# Editing a nanobody against the recombinase RecT

The target is RecT from Spiroplasma citri, possibly a single domain of it: MNNKIELILNNSKVNNWINEKLTNQKEINLFRKNILTIYNNNPSLFDKEKINLMSVLSACVKAMLLDLPLDPNLGYAYIVPYNWKGQLQIGYKGYIL

The starting binder is a 125-residue nanobody: DVQLVESGGGSVQAGGSLRLSCAASGKTDKLLFMGWFRQAPGKEREGVAAGYLVGGDTYYADSVKGRFTVSLDNAENTVYLQMNSLKPEDTALYYCAAGSDYSDDPLDPDSYDYWGQGTQVTVSS

Co-folded model of the target and the binder:
């Protein structure tokens, strides 16, 4: 399946937008790892017939700007489908930070 | 650094069809979505239809659903609006617009960074 994720991450418009939001390579590398984590946890978030793709990418950047790890086993934050969008939900541990 | 050029406006009788086009040029890699807005004399500018160049999602005002179809050519950074079953109420100046940052509401004009000069659509009874 990884061809869909690679096409998304290599899209020139996506890369341009990411470079406007994240200015160092460490953050950009973390973004790419986070997108793979989100996909592995819930591939349906990347189904264009159901979810606005940019909403998922934007929610990922939002979590990173808030310093919220997206590993679901840590309990800080999750990206869930809601109203045709990927929505950032703050978990119990993220809430008490 | 981005220019938008609309075309395809004109006059048509009620029930007729028109197809609008808008091509973006310049630094188009920054564009995430494009949309169509309209403004009739004495009214506020309102969102008509829009689409994401990445992912392909489309959005329509309730007043045009089922009659208008927005489509995008990502390779040419071009958005189209097919307008069918036109009504006199659709008479307006139609603007192309493009946005460069994520928006939850691509029918909101505040989401847009770049605007065309507009093309007139006139629908007679």
């Amino acid at each position: 399946m990884n061809n869909k994720i690679e096409l998304i991450l290599n899209n020139s418009k996506v890369n341009n937008w990411i470079n406007e939001k994240l200015t160092n390579q460490k953050e950009i590398n973390l973004f790419r790892k986070n997108i793979l984590t989100i996909y592995n946890n819930n591939p349906s978030l990347f189904d264009k017939e159901k979810i606005n793709l940019m909403s998922v990418l934007s929610a990922c950047v939002k979590a990173m700007l808030l310093d919220l790890p997206l590993d679901p086993n840590l309990g800080y934050a999750y990206i869930v489908p809601y109203n045709w969008k990927g929505q950032l939900q703050i978990g119990y541990k993220g809430y008490i930070l | 650094d981005v220019q938008l050029v609309e075309s395809g406006g004109g006059s048509v009788q009620a029930g007729g069809s028109l197809r609008l086009s808008c091509a973006a040029s310049g630094k188009t890699d920054k564009l995430l979505f494009m949309g169509w807005f309209r403004q009739a004399p004495g009214k506020e500018r309102e969102g008509v239809a829009a689409g994401y160049l990445v992912g392909g999602d489309t959005y329509y005002a309730d007043s045009v659903k089922g009659r208008f179809t927005v489509s995008l050519d990502n390779a040419e950074n071009t958005v189209y609006l097919q307008m069918n079953s036109l009504k006199p109420e659709d008479t307006a100046l139609y603007y192309c617009a493009a946005g460069s940052d994520y928006s939850d509401d691509p029918l909101d004009p505040d989401s847009y960074d770049y605007w065309g000069q507009g093309t007139q659509v006139t629908v007679s009874s």

The site takes in a helical stretch of the target, including S12, K13, W17 and K21, a loop and helix around N52 and M54, and the strand residue K85. Numbering runs sequentially along each chain and follows no antibody scheme.

None of these binders has been made or tested, so all structures and outcomes are predictions. At each step, a script makes one or more replacements in the best design so far.

1. Problem: Binder L32, in CDR1, rests against target W17 and M54. What does L32V do? Solution: The modelled interaction gets much weaker, and the binder has no reliable placement. Valine is probably too short to fill the space between these hydrophobic partners.

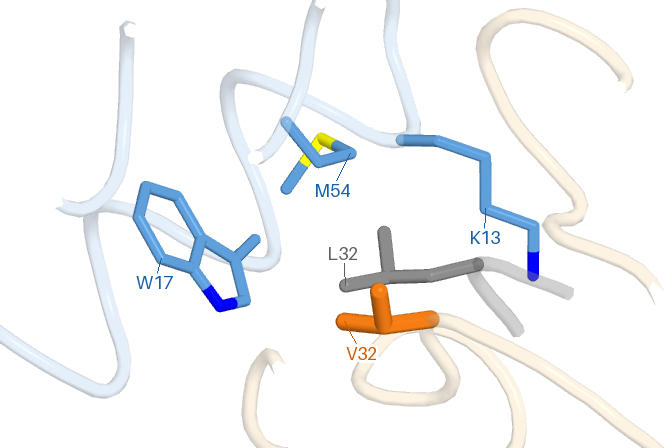
L32V beside target K13, W17 and M54, with the old side chain gray, the new one orange and target residues blue. In every panel, a dashed line is a polar contact in that particular model; some don't hold up in repeat predictions, and the text doesn't count them.

2. Problem: Neighboring binder L31 only grazes target K13. How does its isomer fare in L31I? Solution: Computed binding goes up, and L31I is kept. I31 makes a backbone hydrogen bond with K13, while binder D29 gains contact with target N16 and binder D57 loses a hydrogen bond to target N52. Branching closer to the backbone may settle CDR1 against the helix.

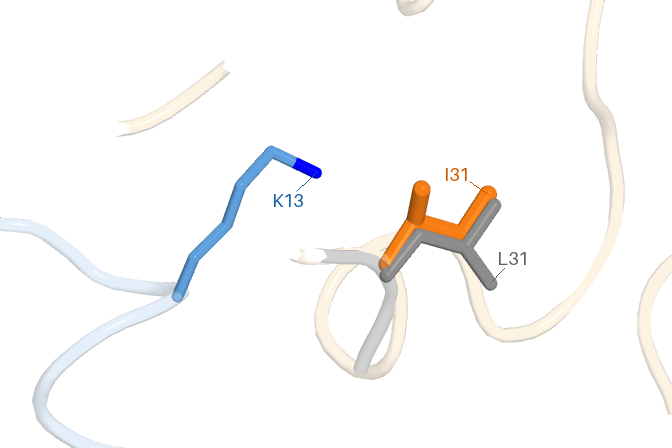
L31I beside target K13.

3. Problem: Binder K30 in CDR1 brushes target N16 and E20. Does K30S matter? Solution: The modelled interface is essentially unchanged, so lysine stays. Serine keeps a faint contact with N16, and the long charged side chain seems to contribute little.

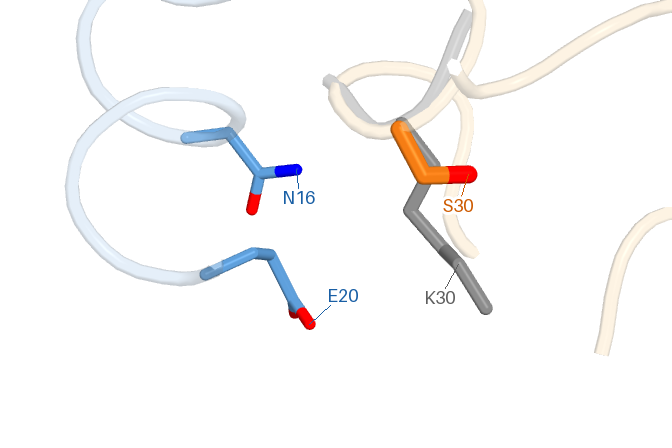
K30S with target N16 and E20.

4. Problem: Binder D29 in CDR1 hydrogen-bonds to target S12 and lies against S12 and N16. What follows from D29Q? Solution: This replacement is predicted to destabilize the complex severely. Glutamine still meets N16 but loses S12, suggesting that the longer, neutral side chain cannot reproduce aspartate's hydrogen bond.

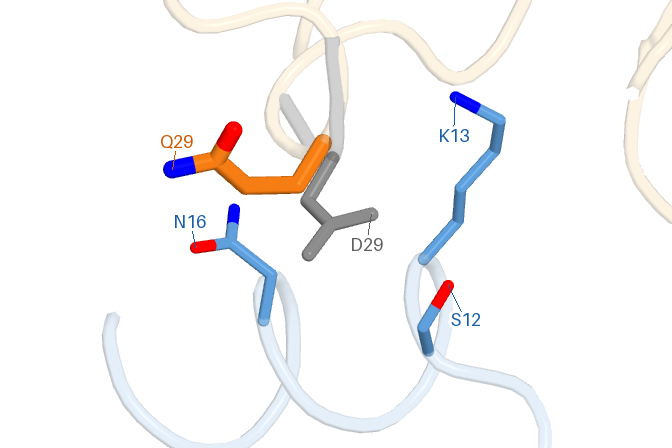
D29Q with target S12, K13 and N16.

5. Problem: In the binder's CDR2, Y52 touches target M54 and Y59 hydrogen-bonds to target N52; in CDR3, Y102 covers target M54, S55 and S58. What happens with Y52I, Y59F and Y102K together? Solution: Computed binding drops steeply, leaving no dependable pose. Losing two rings and a hydrogen-bonding hydroxyl could be costly, but the blame cannot be divided.

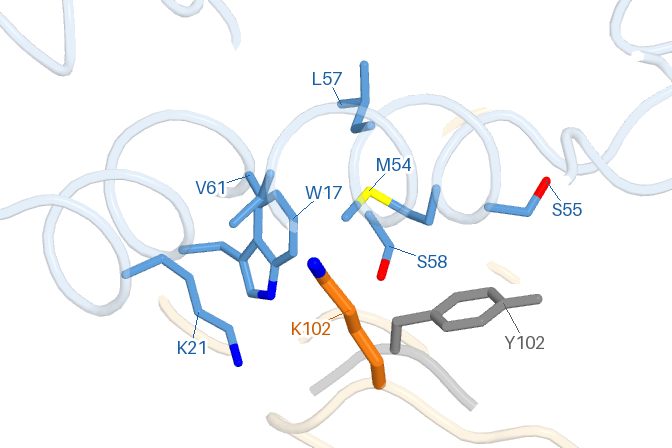
Y102K overlaid on the earlier design's pose, near target W17, M54, S55 and S58.

6. Problem: Binder Y102 lies across target M54, S55 and S58. What if Y102F removes only its hydroxyl? Solution: The modelled interaction gets weaker. Phenylalanine touches the same residues, so the contacts do not explain the loss, though a hydroxyl may suit the polar surroundings of the serines.

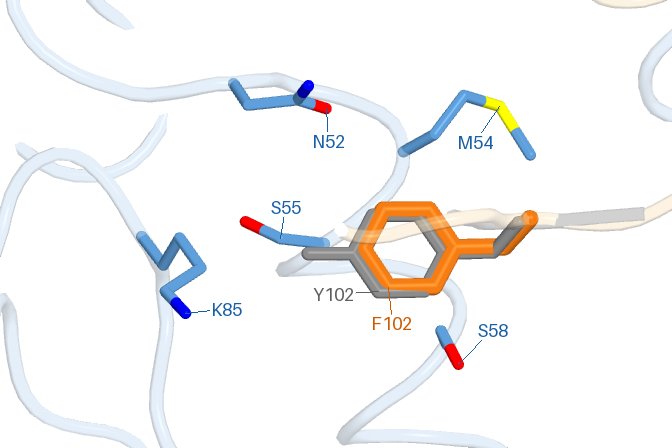
Y102F among target N52, M54, S55, S58 and K85.

7. Problem: Binder K30 skims target N16 and E20, binder V54 in CDR2 nestles against target K13, V14 and M54, and binder Y102 meets target M54, S55 and S58. How do K30R, V54I and Y102F combine? Solution: The modelled interface deteriorates sharply. R30 forms a salt bridge with E20, binder D57 regains its hydrogen bond to target N52, and F102 keeps its partners. I54, however, touches target N11 and K13 and leaves V14 and M54. That lost hydrophobic packing may add to the cost of Y102F, though V54I is not tested alone.

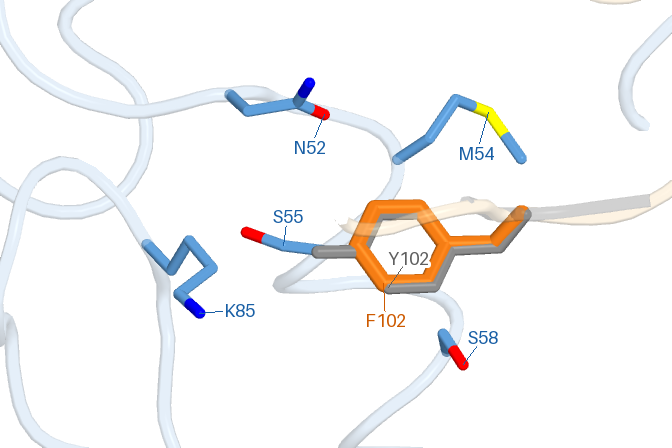
Y102F in the combined variant, with target M54, S55 and S58.

8. Problem: Binder D29 bonds to target S12 and leans on N16. What does an aromatic ring do here, in D29F? Solution: Computed binding goes far down, and the pose becomes uncertain. Phenylalanine's side chain cannot hydrogen-bond, which again points to a need for a small polar group.

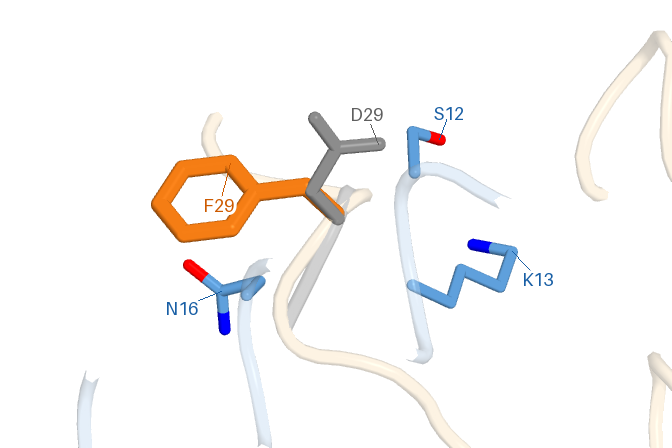
D29F superimposed on the earlier design's pose, with target S12, K13 and N16.

9. Problem: Binder D29 engages target S12 and N16, binder L53 in CDR2 rests on target K13, and binder Y102 covers target M54, S55 and S58. What comes of D29V, L53I and Y102V? Solution: Together they are predicted to destabilize the complex greatly. No trustworthy arrangement emerges. Positions 29 and 102 have each been sensitive alone, making both plausible causes.

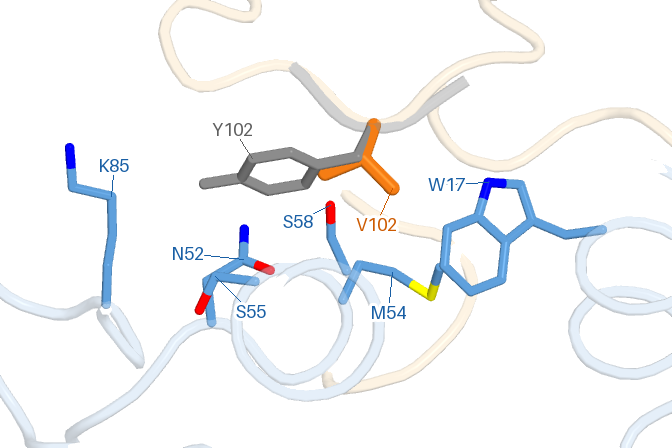
Y102V placed on the earlier design's pose, near target M54, S55 and S58.

10. Problem: Binder K30 lightly meets target N16 and E20, while binder V54 and Y102 both contact target M54 and nearby residues. What about K30T, V54R and Y102H? Solution: The modelled interaction becomes far weaker, without a settled pose. A long, charged arginine may fit poorly in valine's compact site, but the other replacements could share responsibility.

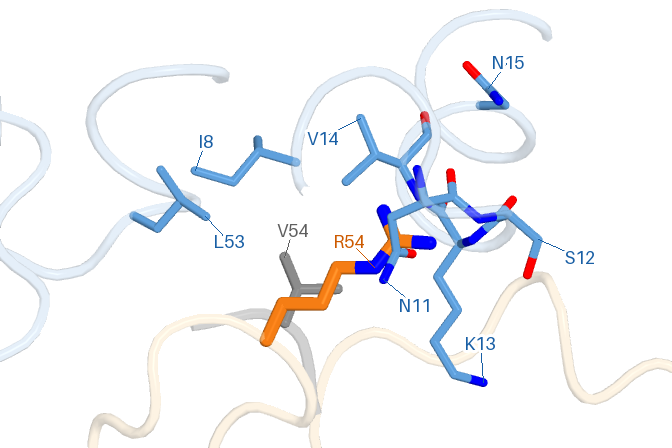
V54R overlaid on the earlier design's pose, near target I8, N11, K13 and V14.

11. Problem: Binder L53 lies along target K13. What is the effect of the negative charge in L53E? Solution: Computed binding goes down. Glutamate keeps the contact and adds a salt bridge to K13, while binder V54 loses touch with that lysine. The ion pair may not repay the cost of stripping water from the charges.

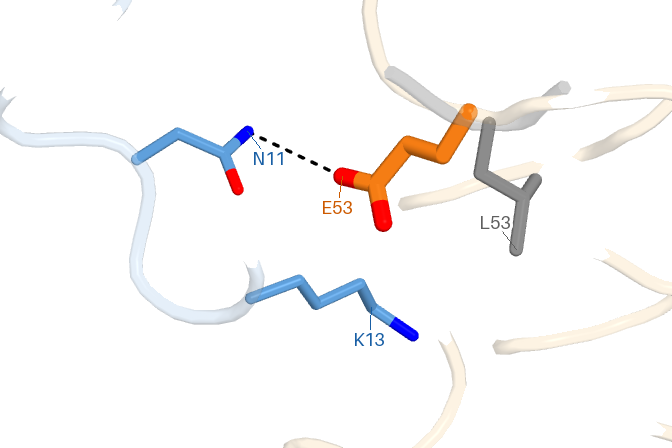
L53E with target N11 and K13.

12. Problem: Binder L32 now contacts target K13, W17 and M54. How does L32R fare? Solution: The modelled interface deteriorates badly, and the binder cannot be placed with confidence. Taken with L32V, this suggests that the position needs both hydrophobic character and leucine's reach.

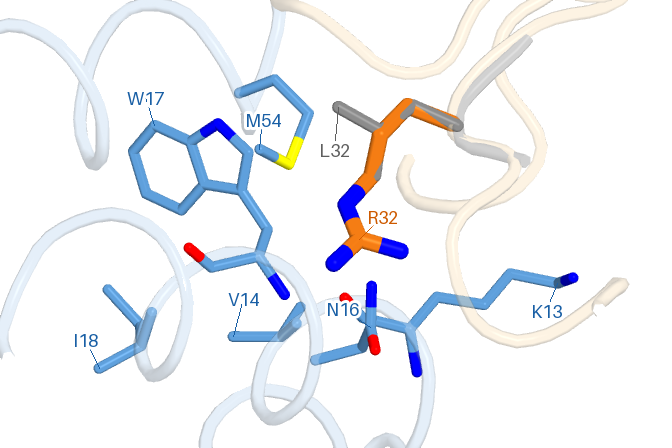
L32R laid onto the earlier design's pose, with target K13, W17 and M54.

13. Problem: Binder D57 in CDR2 sits against target N52. What does D57S change? Solution: It is predicted to stabilize the complex and is carried forward. Serine also touches N52, so the contacts offer no explanation. Perhaps a neutral residue is easier to shield from water here than a carboxylate.

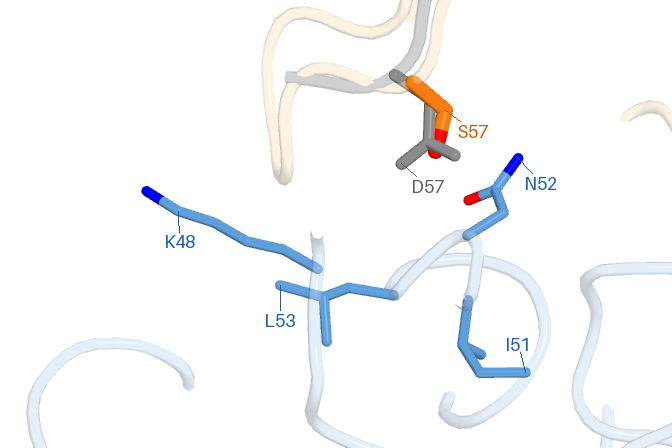
D57S with target K48, I51, N52 and L53.

14. Problem: Binder S100 in CDR3 has only glancing contact with target W17. What if S100G removes its side chain? Solution: Computed binding holds about level, and the replacement is not adopted. Glycine still grazes W17, and binder D29 gains packing against target S12. The serine side chain appears dispensable.

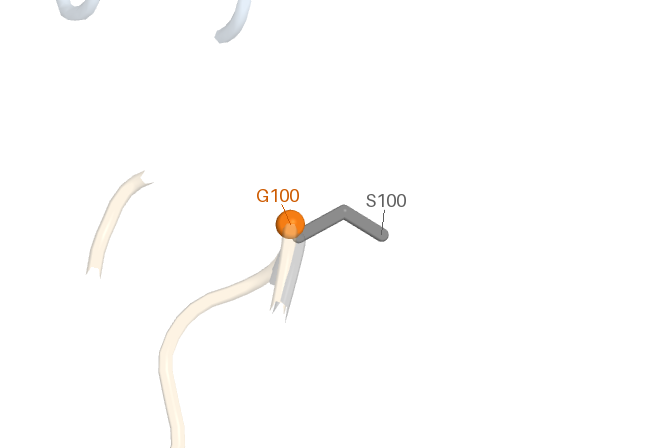
S100G, with no target residue near enough to be drawn.

15. Problem: Binder K30 sits just within reach of target N16 and E20. What does K30Y bring? Solution: The modelled interaction is about as strong as before, so the best design so far stands. Tyrosine settles against N16, while binder D29 trades its hydrogen bond to target S12 for a backbone one with N16. Gain and loss may cancel.

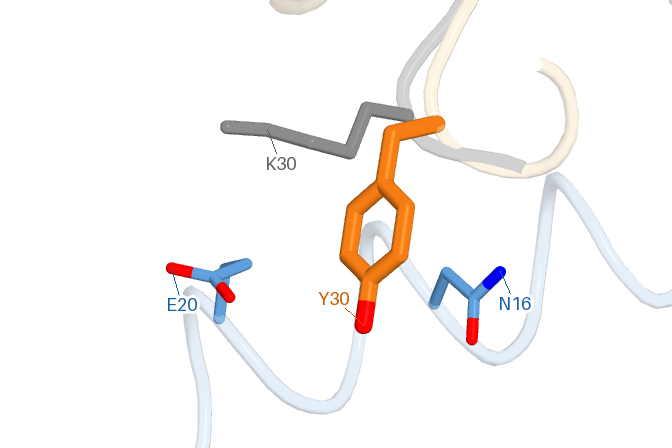
K30Y beside target N16 and E20.

16. Problem: Binder K30 brushes target N16 and E20, binder S100 skims target W17, and P106 in CDR3 has no lasting target contact. How do K30S, S100G and P106L fare together? Solution: Computed binding falls. S30 and G100 remain marginal, and L106 finds no steady partner. Binder T28 loses its backbone hydrogen bond with target K13, although binder D29 and N74 gain hydrogen bonds with target N16 and K13, respectively. Since K30S and S100G were each neutral alone, suspicion falls on losing the proline, which may shape CDR3.

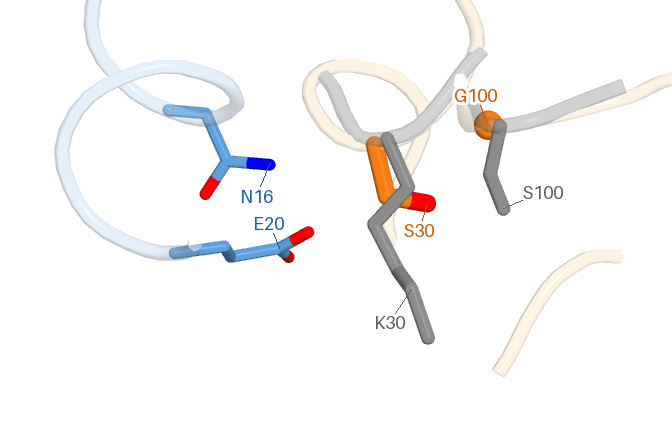
K30S and S100G, with target N16 and E20.

17. Problem: Binder D101 in CDR3 hydrogen-bonds to target W17 and forms a salt bridge with target K21. What does D101T do? Solution: The modelled interaction weakens dramatically. Threonine holds no steady contact with the target, probably because serving both partners takes a carboxylate's charge and geometry.

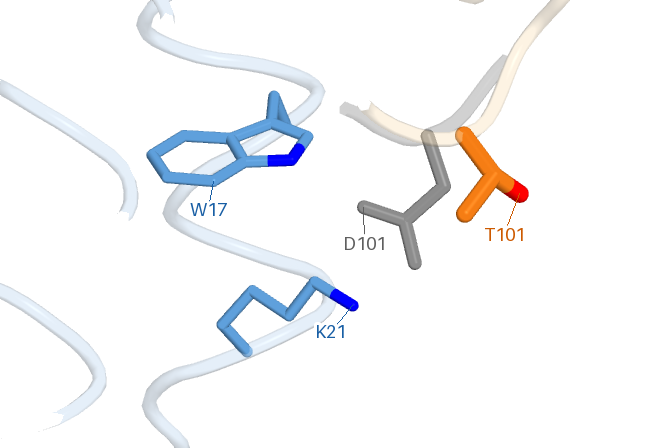
D101T with target W17 and K21.

18. Problem: Binder L53 rests on target K13, while binder K30 skims target N16 and E20 and binder S100 grazes target W17. What results from K30S, L53Y and S100G? Solution: The modelled interface improves, and all three are kept. Each retains its partners, although K13 loses its contact with binder V54 and its hydrogen bond to the binder's framework residue N77. A tyrosine ring lying along the lysine is a plausible source of the gain, but L53Y is not tested alone.

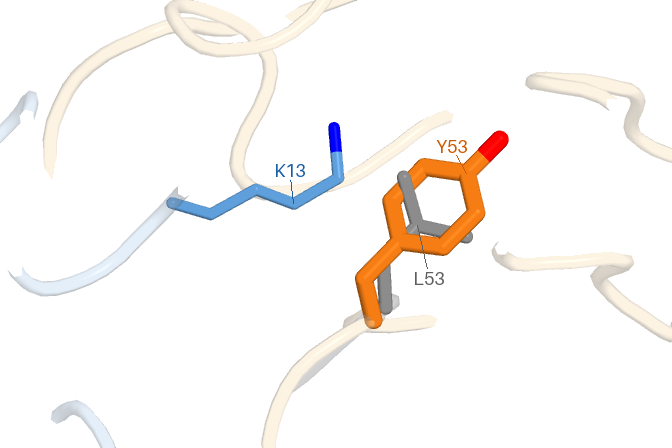
L53Y beside target K13.

19. Problem: Binder S57 touches target N52. What happens when S57F puts a large ring there? Solution: The modelled interaction gets stronger, and S57F is kept. Phenylalanine spreads across target K50, I51, N52 and W84, probably burying loop surface that serine cannot reach.

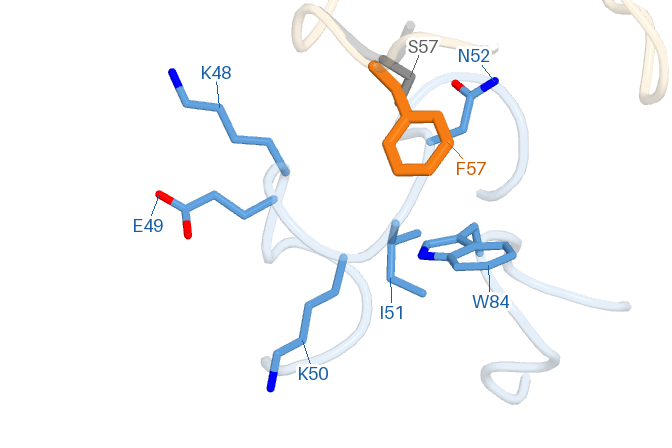
S57F with target K50, I51, N52 and W84.

The best design overall comes from step 19 and differs from the start by K30S, L31I, L53Y, D57F and S100G. Its computed binding is far better than the starting design's, and its interface is predicted with confidence.

Its sequence is: DVQLVESGGGSVQAGGSLRLSCAASGKTDSILFMGWFRQAPGKEREGVAAGYYVGGFTYYADSVKGRFTVSLDNAENTVYLQMNSLKPEDTALYYCAAGGDYSDDPLDPDSYDYWGQGTQVTVSS

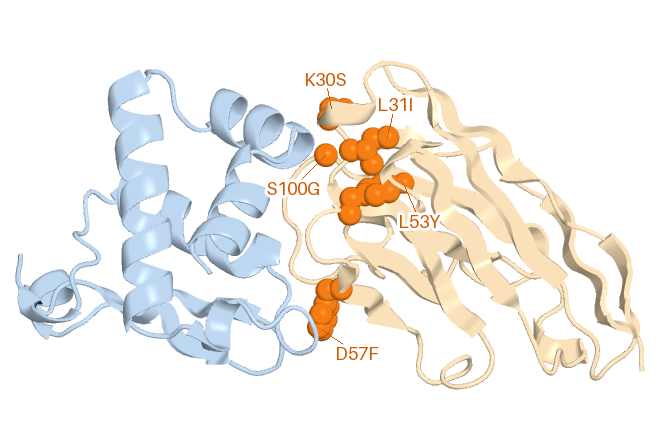
The whole final complex, with the target pale blue, the binder pale orange and side chains that differ from the start as orange spheres.

What does this target want from a binder? The predictions favor a well-fitted hydrophobic center, with binder L32, Y52, V54 and Y102 gathered around target M54. Leucine is preferred to valine or arginine at binder position 32, and tyrosine to phenylalanine at 102. The case for keeping Y52 and V54 is less direct, since they change only alongside other residues.

Around that center, the predictions favor short acidic side chains: binder D29 for target S12, and binder D101 for target W17 and K21. In the final model, binder T28 and I31 also make backbone hydrogen bonds with target K13, binder Y59 bonds to target N52, and binder D104 pairs with target K85. The predicted gains come with isoleucine at binder position 31, a neutral residue and especially phenylalanine at 57, and probably tyrosine at 53. Positions 30 and 100 tolerate the single replacements tried.

The predictions argue against replacing binder D29 or D101, putting charge at binder positions 32 or 53, and, more tentatively, disturbing binder P106. They also caution against judging a design by a new salt bridge, since both the R30 and E53 variants gain one while computed binding goes down.